Our target is a Roadblock/LC7 domain-containing protein from Thermogladius: MEEAVLIVMDLNGRVMNFAADLNTPRELIESLSKLGYGAHKALSGLAAMVGLGGVGKIDFEVEGLHITVSQQAGRIIVVAHRALREVAGRGGAVAET

Our starting binder is an antibody Fv: VH: QVQLQESGPGLVQPSQSLSITCTVSGFSLTSNSVHWVRQSPGKGLEWLGVIYKSDFEAYNAAFISRLSISKDNSKSQVFFKMNSLQTNDTAIYFCVRGDAYTEALDYWGQGTLVTVSA VL: DVLMTQTPLSLPVSLGDQASISCRSSQTLVDSNGDIRLEWYLQKPGQSPKLLIYKASNRASGVPDRFSGSGSGTDFTLKISRVEAADLGVYYCFQQVQLFNTFGGGTKLEIK

Computed backbone of the complex, before any changes:
């Protein structure tokens, strides 16, 4: 099973809504929201310093989680899911757990 | 003794902001969460939001657009601010401790009545 | 987003009766640690609510053993084996399984 978390935040980093499976700990939702907001603010600040507009999307991986941070319609959106690391032992197919 | 005490304005006019201070004693805001709950006349309990020991905040979705919660650990105070009050926001407002281990709402303030009238 | 449905809305009893109050959630209240994040509160007239039961079945300190909580998954029950005058008031269930917490609508325990 793919672990997937969706978090929708306001521009101040407060969580407005989320979607996660029921065994997702609150602490993970908290950590992902802080990480996504922090990344968004840091990169938006850097873009502004060099005269660029807003940040559209940020993609990165932390401890096997693929994380996408974007801004849409005045919201910061964080999507996290388990990054697929290997296909060995399944004939090249992506393993899903 | 664990105690929480709300201090608020009592009367607020429509469209104005509400500020309530919760002063706590007998525990540390670095060890426990504080929740905000209200009770309207003729209605039940309504959970509004929480601030955790980590400063992480969570809000009832119906209120997040006009509500903010903050705290000052050194003063043992939690702050509640809600904008754009209407008459249906008339309620008793409580600050409530979340236990450090169970997270149950184990100590409640006495509540402060806020009346919103034109 | 977790809906909490309490029944009945009002429960008239005679003193000494057994009372049973139901709470149903729209999704499981078992958290990532395996704990059932369901609590019961009693609000007596003119008072702040008081914690009775946490994690579905554990009595809070000072709560008499005539109160018992049970249930799993999405269906929960609070039982009072012998109702006393001090037990009258409004009972609320509460969930905090993930991020957004919710109370049930309340059940008023009152004398017939």

The site runs from Arg14 to Lys34 of the target: a strand carrying Met16, Asn17 and Phe18, a loop from Asp21 to Pro25, then a helix presenting Arg26, Glu30 and Lys34. Broadly, heavy CDR-H2 faces the helix, light CDR-L1 the loop, and light CDR-L3 both strand and loop.

I label antibody residues heavy or light, numbered sequentially along each chain; unlabelled residues are the target's. Every structure and outcome here is computed, by predicting the complex and assessing its interface, and none is measured.

We begin with heavy F56K + light Q27W. Heavy Phe56 rests against Val15, Glu30 and Lys34, and light Gln27 against Leu22. The sequence containing these swaps is predicted to bind far more loosely. No reliable pose emerges, so we have no new contacts to read. A lysine may lose the ring's packing and be repelled by Lys34, but the bulky tryptophan could also be responsible.

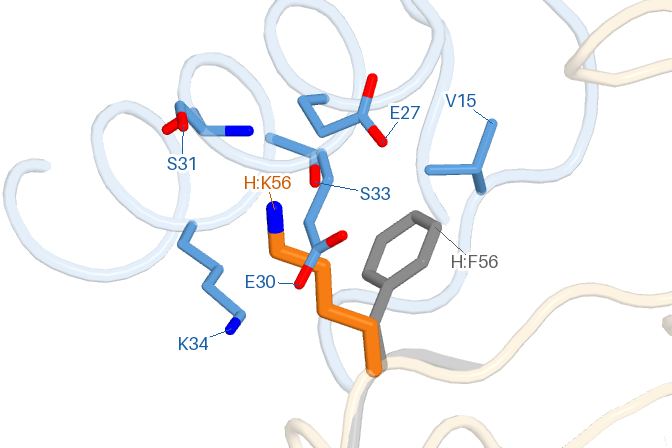
Heavy F56K is overlaid on the earlier pose near Val15, Glu30 and Lys34, with the old side chain gray, the new one orange and target residues blue. The close-ups each come from a single predicted structure, whose polar contacts are dashed; the text follows the consensus of the predictions, so the two can differ.

Again from the start, we try heavy Y52W + light Q98K. Heavy Tyr52 lies against Arg26, while light Gln98 touches Phe18 and hydrogen-bonds to the backbone of Asp21 and Thr24. The pair makes predicted binding stronger, giving us the best design so far. Heavy Trp52 stays on Arg26, light Lys98 keeps Phe18 and bonds to the backbone of Leu22 and Thr24, and heavy Phe56 picks up Ser33. A larger ring may suit the arginine, and a charged amine the loop's carbonyls, though we can't divide the credit.

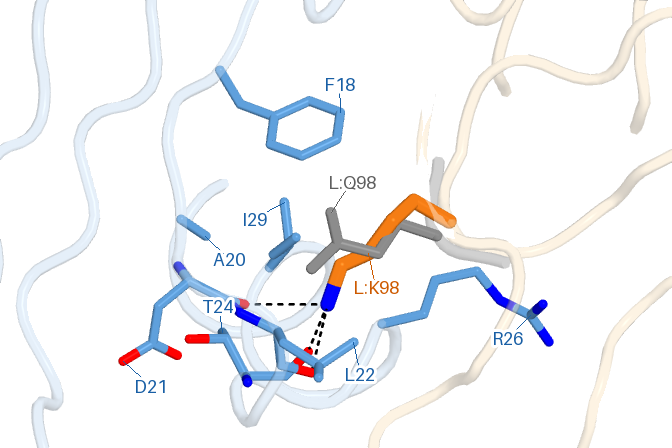
Light Q98K appears with Phe18, Asp21, Leu22 and Thr24.

Next comes heavy W52N + light K98R + light F100I. Heavy Trp52 covers Arg26, light Lys98 holds the loop, and light Phe100 lies along Val15, Met16, Asn17 and Phe18. After these swaps, the binder is expected to bind more loosely. Heavy Asn52 finds a hydrogen bond to Glu30, but light Arg98 keeps only Phe18, and light Ile100 makes no lasting contact. Other contacts with Arg14, Val15 and Ser33 go too. One new bond probably cannot repay so much.

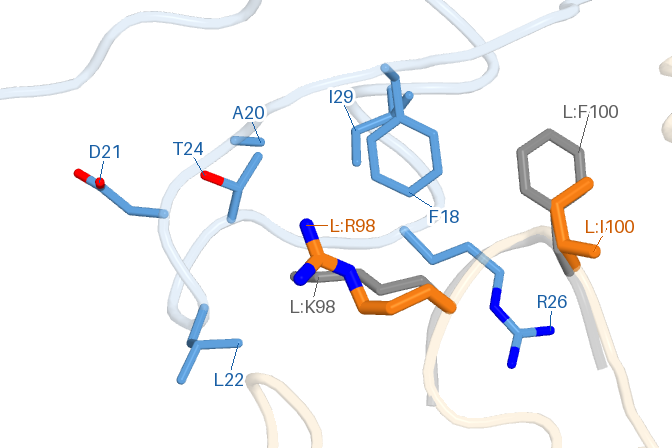
Light K98R + light F100I is shown with Phe18, Leu22 and Thr24.

Now take heavy A100P + light K98S + light F100R. Heavy Ala100 has no regular partner on the target; light Lys98 bonds to the loop, and light Phe100 covers the strand. This mutant is expected to weaken the complex greatly, and it cannot be placed with confidence. Both light-chain grips may be lost, and proline could also distort CDR-H3.

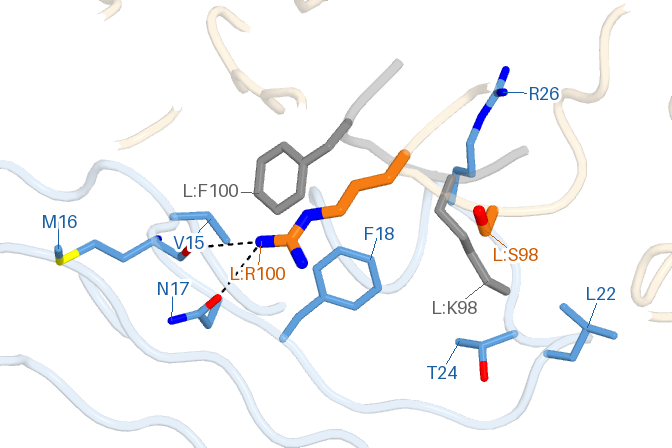
Light F100R + light K98S is drawn with Val15 through Phe18, Leu22 and Thr24.

What about light K98V alone? The lysine touches Phe18 and bonds to the backbone of Leu22 and Thr24. Modelled engagement of the target wanes sharply, leaving no dependable pose. This time we can blame a single swap. Valine is short and its side chain donates no hydrogen bonds, so it presumably cannot hold the loop.

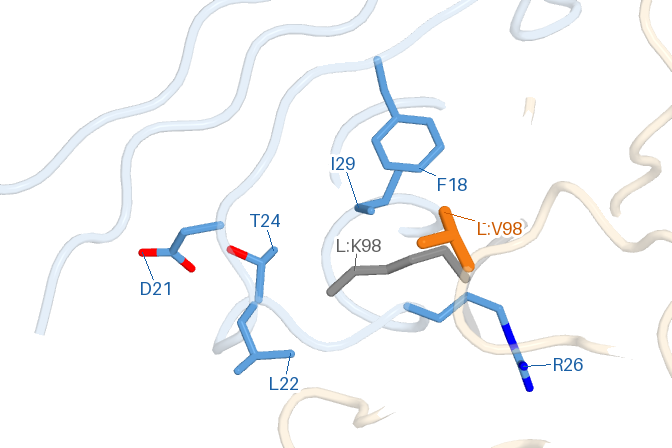
Light K98V is overlaid on the earlier pose beside Phe18, Leu22 and Thr24.

We move to heavy S54K + light S32H. Heavy Ser54 makes a backbone hydrogen bond with Lys34, and light Ser32 sits against Asn23 and Pro25. Set against the best design so far, this mutant's predicted affinity comes out far behind. Its placement is uncertain. Both swaps enlarge a small residue, so crowding is plausible, as is repulsion from Lys34.

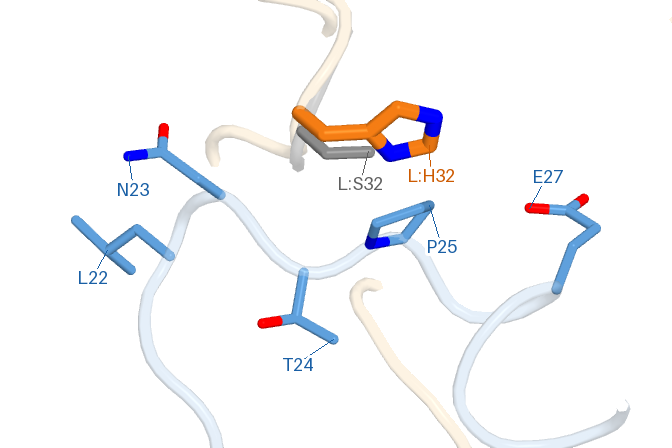
Light S32H appears beside Leu22, Asn23 and Pro25.

Heavy S54T replaces that same serine, with its backbone bond to Lys34. The sequence containing it is predicted to bind more tightly, and we carry it forward. Heavy Thr54 keeps that bond and adds one to Glu30, a partner the serine has in the starting design. The extra methyl group may steady the hydroxyl toward the carboxylate.

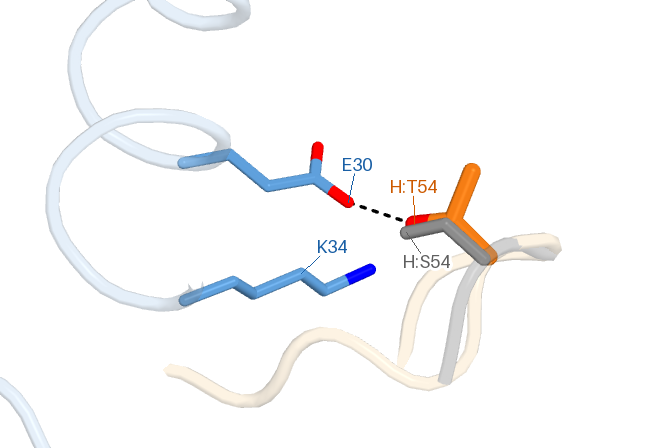
Heavy S54T is shown with Glu30 and Lys34.

Consider light S32N + light L99R + light F100W. Light Ser32 meets Asn23 and Pro25, light Leu99 nestles among Val15, Phe18 and Arg26, and light Phe100 lines the strand. These swaps make computed binding much weaker, with no trustworthy pose. I suspect the arginine, placed in a largely hydrophobic spot beside Arg26, but this mutant doesn't isolate it.

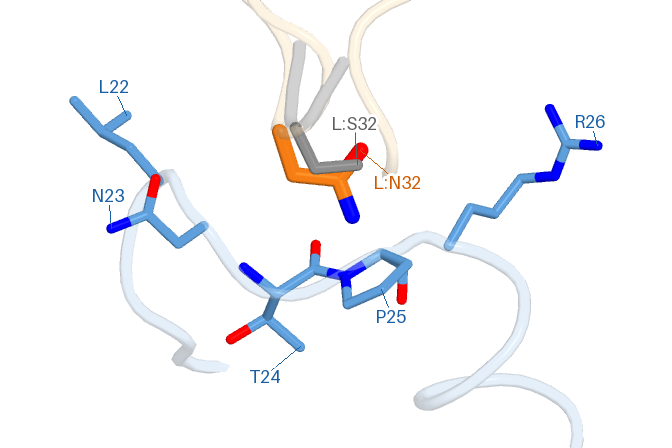
Light S32N is overlaid on the earlier pose near Asn23 and Pro25.

Heavy A58N changes an alanine with no consistent target contact. After this swap, the binder is expected to bind far more loosely. Heavy Asn58 grazes Val15, light Gln96 gains a backbone hydrogen bond with Arg26, and light Phe100 loses Met16. These small shifts don't explain so large a drop.

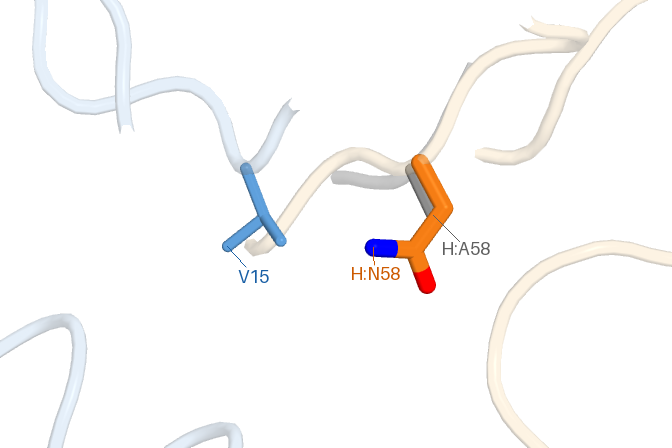
Heavy A58N is drawn with Val15.

Next is heavy F56W + heavy Y101T. Heavy Phe56 currently touches Val15, Glu30 and Ser33, while heavy Tyr101 has no stable contact. The pair is expected to strengthen the complex, and becomes the best design so far. Heavy Trp56 spreads along the helix over Arg26, Ile29, Glu30 and Lys34, and light Lys98 now bonds to the Asp21 backbone. Heavy Thr101 finds no partner either, so the larger ring is a plausible explanation, though an indirect effect remains possible.

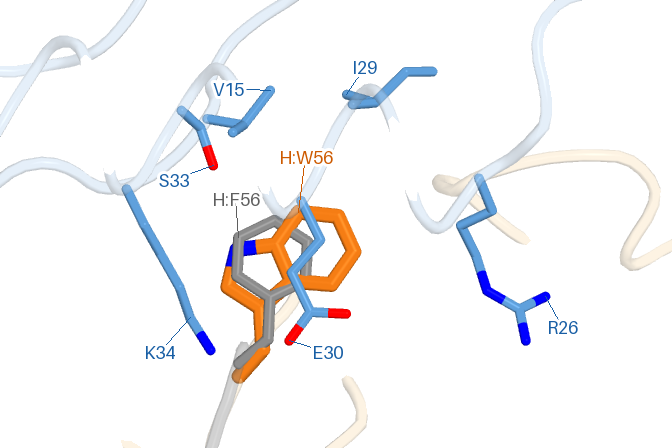
Heavy F56W appears with Arg26, Ile29, Glu30 and Lys34.

Then we have light V30M + light K98D. Light Val30 just brushes Leu22; light Lys98 touches Phe18 and bonds to the backbone of Asp21 and Thr24. Predicted engagement falls away steeply, and no pose is convincing. A carboxylate would probably be unwelcome among backbone carbonyls and near Asp21, though methionine may contribute.

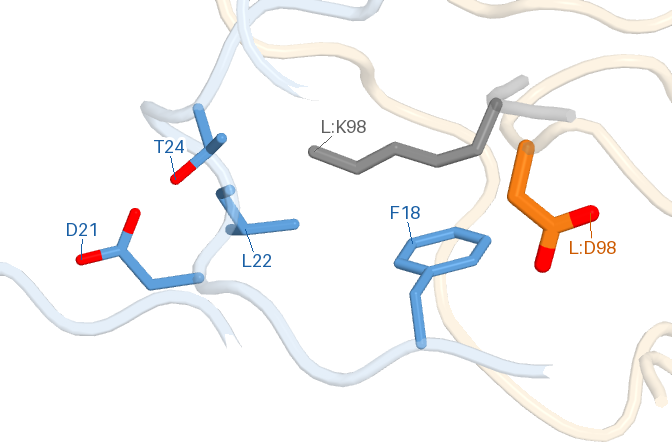
Light K98D is overlaid on the earlier pose with Phe18, Asp21 and Thr24.

Light K98F + light F100M replaces the lysine on the loop and the ring on the strand. Its computed affinity comes out well behind the best design so far. Without a reliable pose we can only infer why: phenylalanine cannot supply the lysine's hydrogen bonds, and methionine lacks a flat face for the strand.

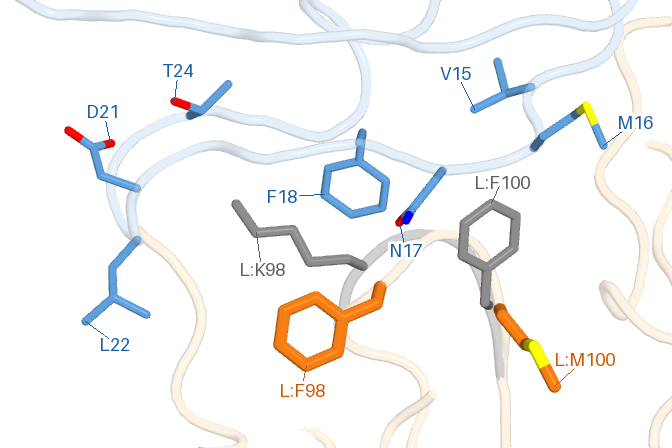
Light K98F + light F100M is overlaid on the earlier pose with Val15 through Phe18, Asp21 and Thr24.

Now for light T28V + light V30L + light L99I. Light Thr28 leans on Leu22, light Val30 skims it, and light Leu99 contacts Val15, Phe18 and Arg26. This sequence is predicted to bind more tightly, so all three swaps stay. Light Val28 lets go of Leu22, light Leu30 still only skims it, and light Ile99 keeps the same partners. Isoleucine might fit more snugly, but the contacts leave the gain unexplained.

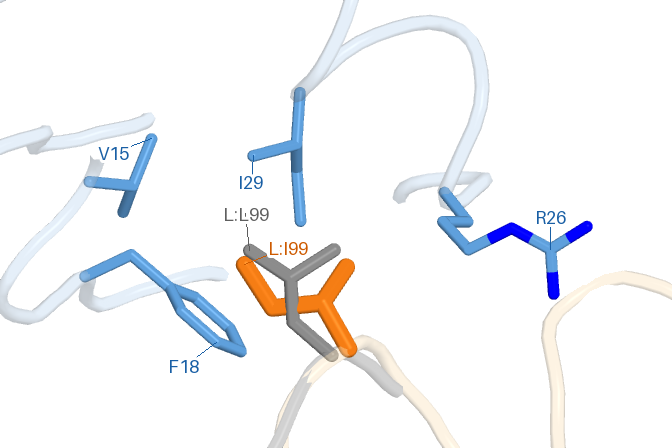
Light L99I is shown among Val15, Phe18, Arg26 and Ile29.

In heavy A58N + light N101F, neither outgoing residue touches the target consistently. Together the swaps make modelled binding stronger, and we keep both. Heavy Asn58 again grazes Val15, and light Phe101 has no persistent target contact. Remember that heavy A58N alone fares badly on an earlier background. The phenylalanine, or the swaps adopted since, may change how the binder's loops sit; the contacts don't tell us.

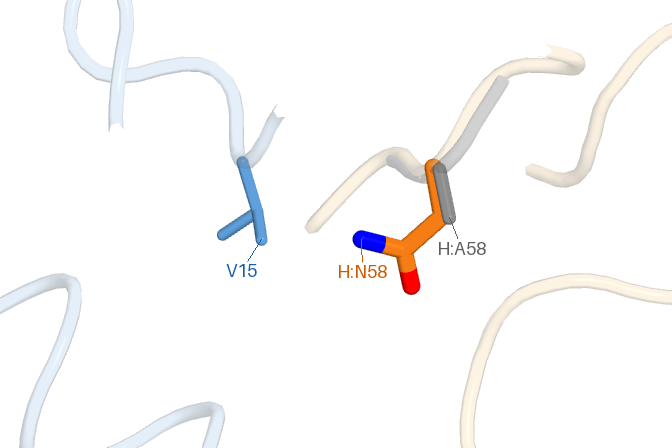
Heavy A58N appears next to Val15.

We turn to heavy T54K + heavy Y59R. Heavy Thr54 hydrogen-bonds to Glu30, and heavy Tyr59 lies against Arg14. After these swaps, the binder is predicted to hold on far more loosely, and its position is unresolved. Lysine might seem a natural partner for Glu30, but Lys34 is close by, and the new arginine would face Arg14. Repulsion at either place could be the cause.

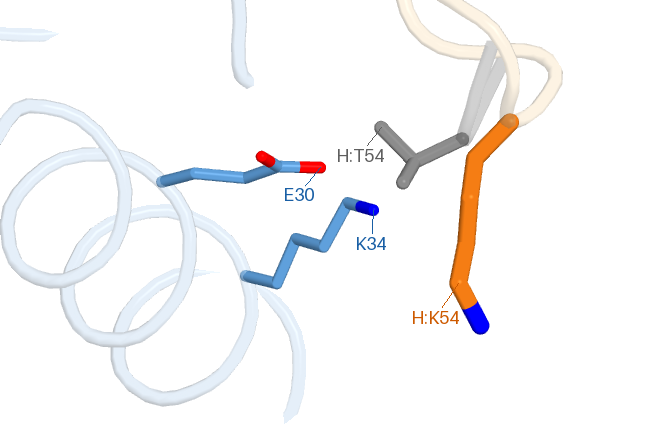
Heavy T54K is overlaid on the earlier pose with Glu30 and Lys34.

Take heavy W56F + light K98S. Heavy Trp56 spans Arg26, Ile29, Glu30 and Lys34, and light Lys98 holds Phe18 and the loop backbone. This mutant is expected to weaken the complex severely. Heavy Phe56 reaches only Val15 and Glu30, and light Ser98 makes merely glancing contacts. Light Val2, light Gln27 and light Val97 settle on Leu22, while light Ser32 loses Asn23. Extra packing on Leu22 apparently cannot replace the helix coverage and loop bonds.

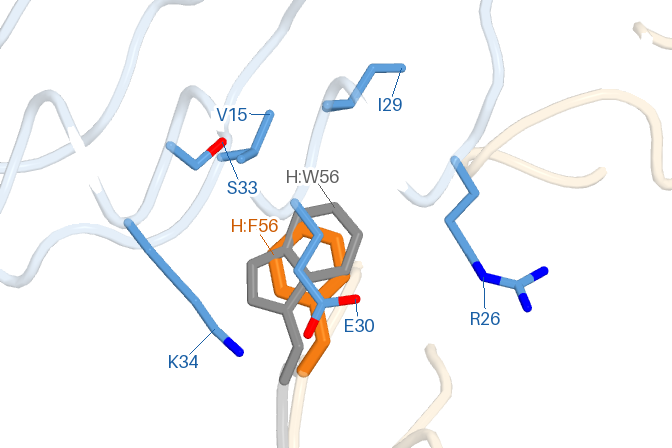
Heavy W56F is drawn with Val15, Arg26, Ile29, Glu30 and Lys34.

Heavy W52Y + light K98Q restores two starting residues, replacing the tryptophan on Arg26 and the lysine on Phe18, Asp21 and Thr24. Predicted engagement wanes. Yet tyrosine and glutamine keep those same partners, while light Val28 gains Leu22 and light Ile99 gains Ile29. The difference may lie in the quality of the interactions, with a broader ring or a charged donor doing the same job better.

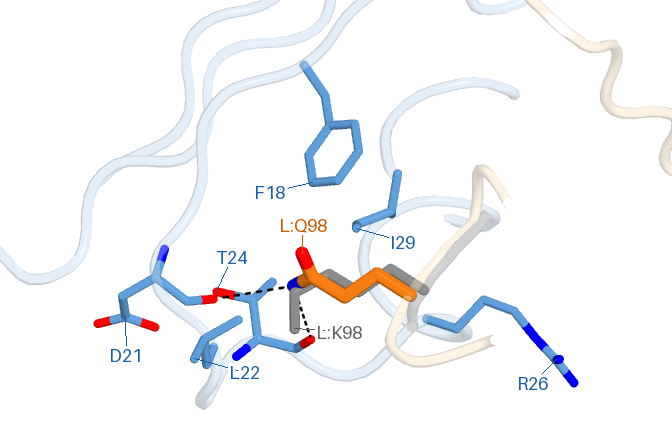
Light K98Q appears with Phe18, Asp21 and Thr24.

Now consider heavy N58S + light I99V + light F100H. Heavy Asn58 brushes Val15, light Ile99 sits among Val15, Phe18 and Arg26, and light Phe100 follows the strand. Against the best design so far, predicted affinity comes out far behind, with no credible pose. Both light-chain swaps reduce hydrophobic surface around Val15 and Phe18, which is a likely reason, though none of the three is tested alone.

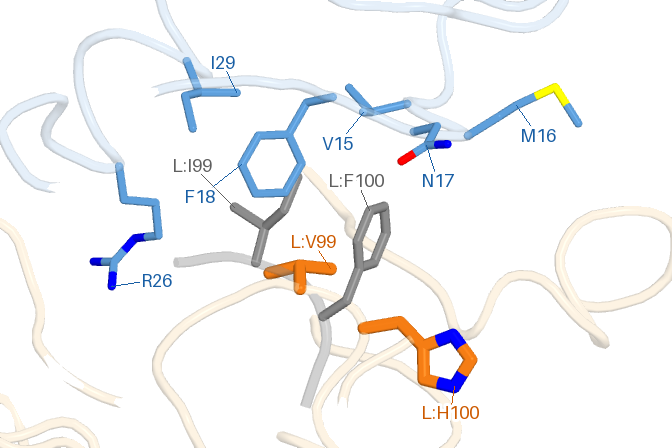
Light I99V + light F100H is overlaid on the earlier pose with Val15 through Phe18 and Arg26.

The best design overall, then, is the one that adds heavy A58N + light N101F: VH: QVQLQESGPGLVQPSQSLSITCTVSGFSLTSNSVHWVRQSPGKGLEWLGVIWKTDWENYNAAFISRLSISKDNSKSQVFFKMNSLQTNDTAIYFCVRGDATTEALDYWGQGTLVTVSA VL: DVLMTQTPLSLPVSLGDQASISCRSSQVLLDSNGDIRLEWYLQKPGQSPKLLIYKASNRASGVPDRFSGSGSGTDFTLKISRVEAADLGVYYCFQQVKIFFTFGGGTKLEIK

It carries heavy Y52W + S54T + F56W + A58N + Y101T and light T28V + V30L + Q98K + L99I + N101F. Its interface is confidently modelled, and it is predicted to bind far better than the start.

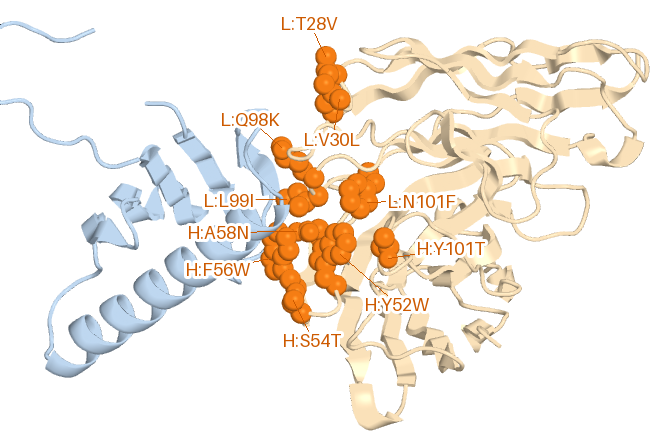
The whole final complex shows the target in pale blue and the binder in pale orange, with side chains changed from the start as orange spheres.

So what does this target want? On the helix, the predictions favor broad aromatic rings, with tryptophan at heavy 52 and heavy 56, and a small hydroxyl, heavy Thr54, for Glu30. Heavy Glu103 retains its salt bridge with Arg26. At the loop, they favor a long hydrogen-bond donor, light Lys98, reaching the backbone, with small light Ser32 alongside. Over the strand, they favor hydrophobic light Ile99 and aromatic light Phe100. Arg14 is held by heavy Tyr59 and by the framework residues heavy Ile64 and heavy Leu67.

The predictions disfavor short, acidic or hydrophobic residues at light 98, and even arginine misses the loop bonds there. They also disfavor replacing light Phe100, and adding positive charge at heavy 54, heavy 56, heavy 59 or light 99, near the target's own arginines and lysine. Most of those warnings come from combined swaps, so hold them loosely, and let heavy Asn58 remind you that the same swap can appear in both a worse design and a better one.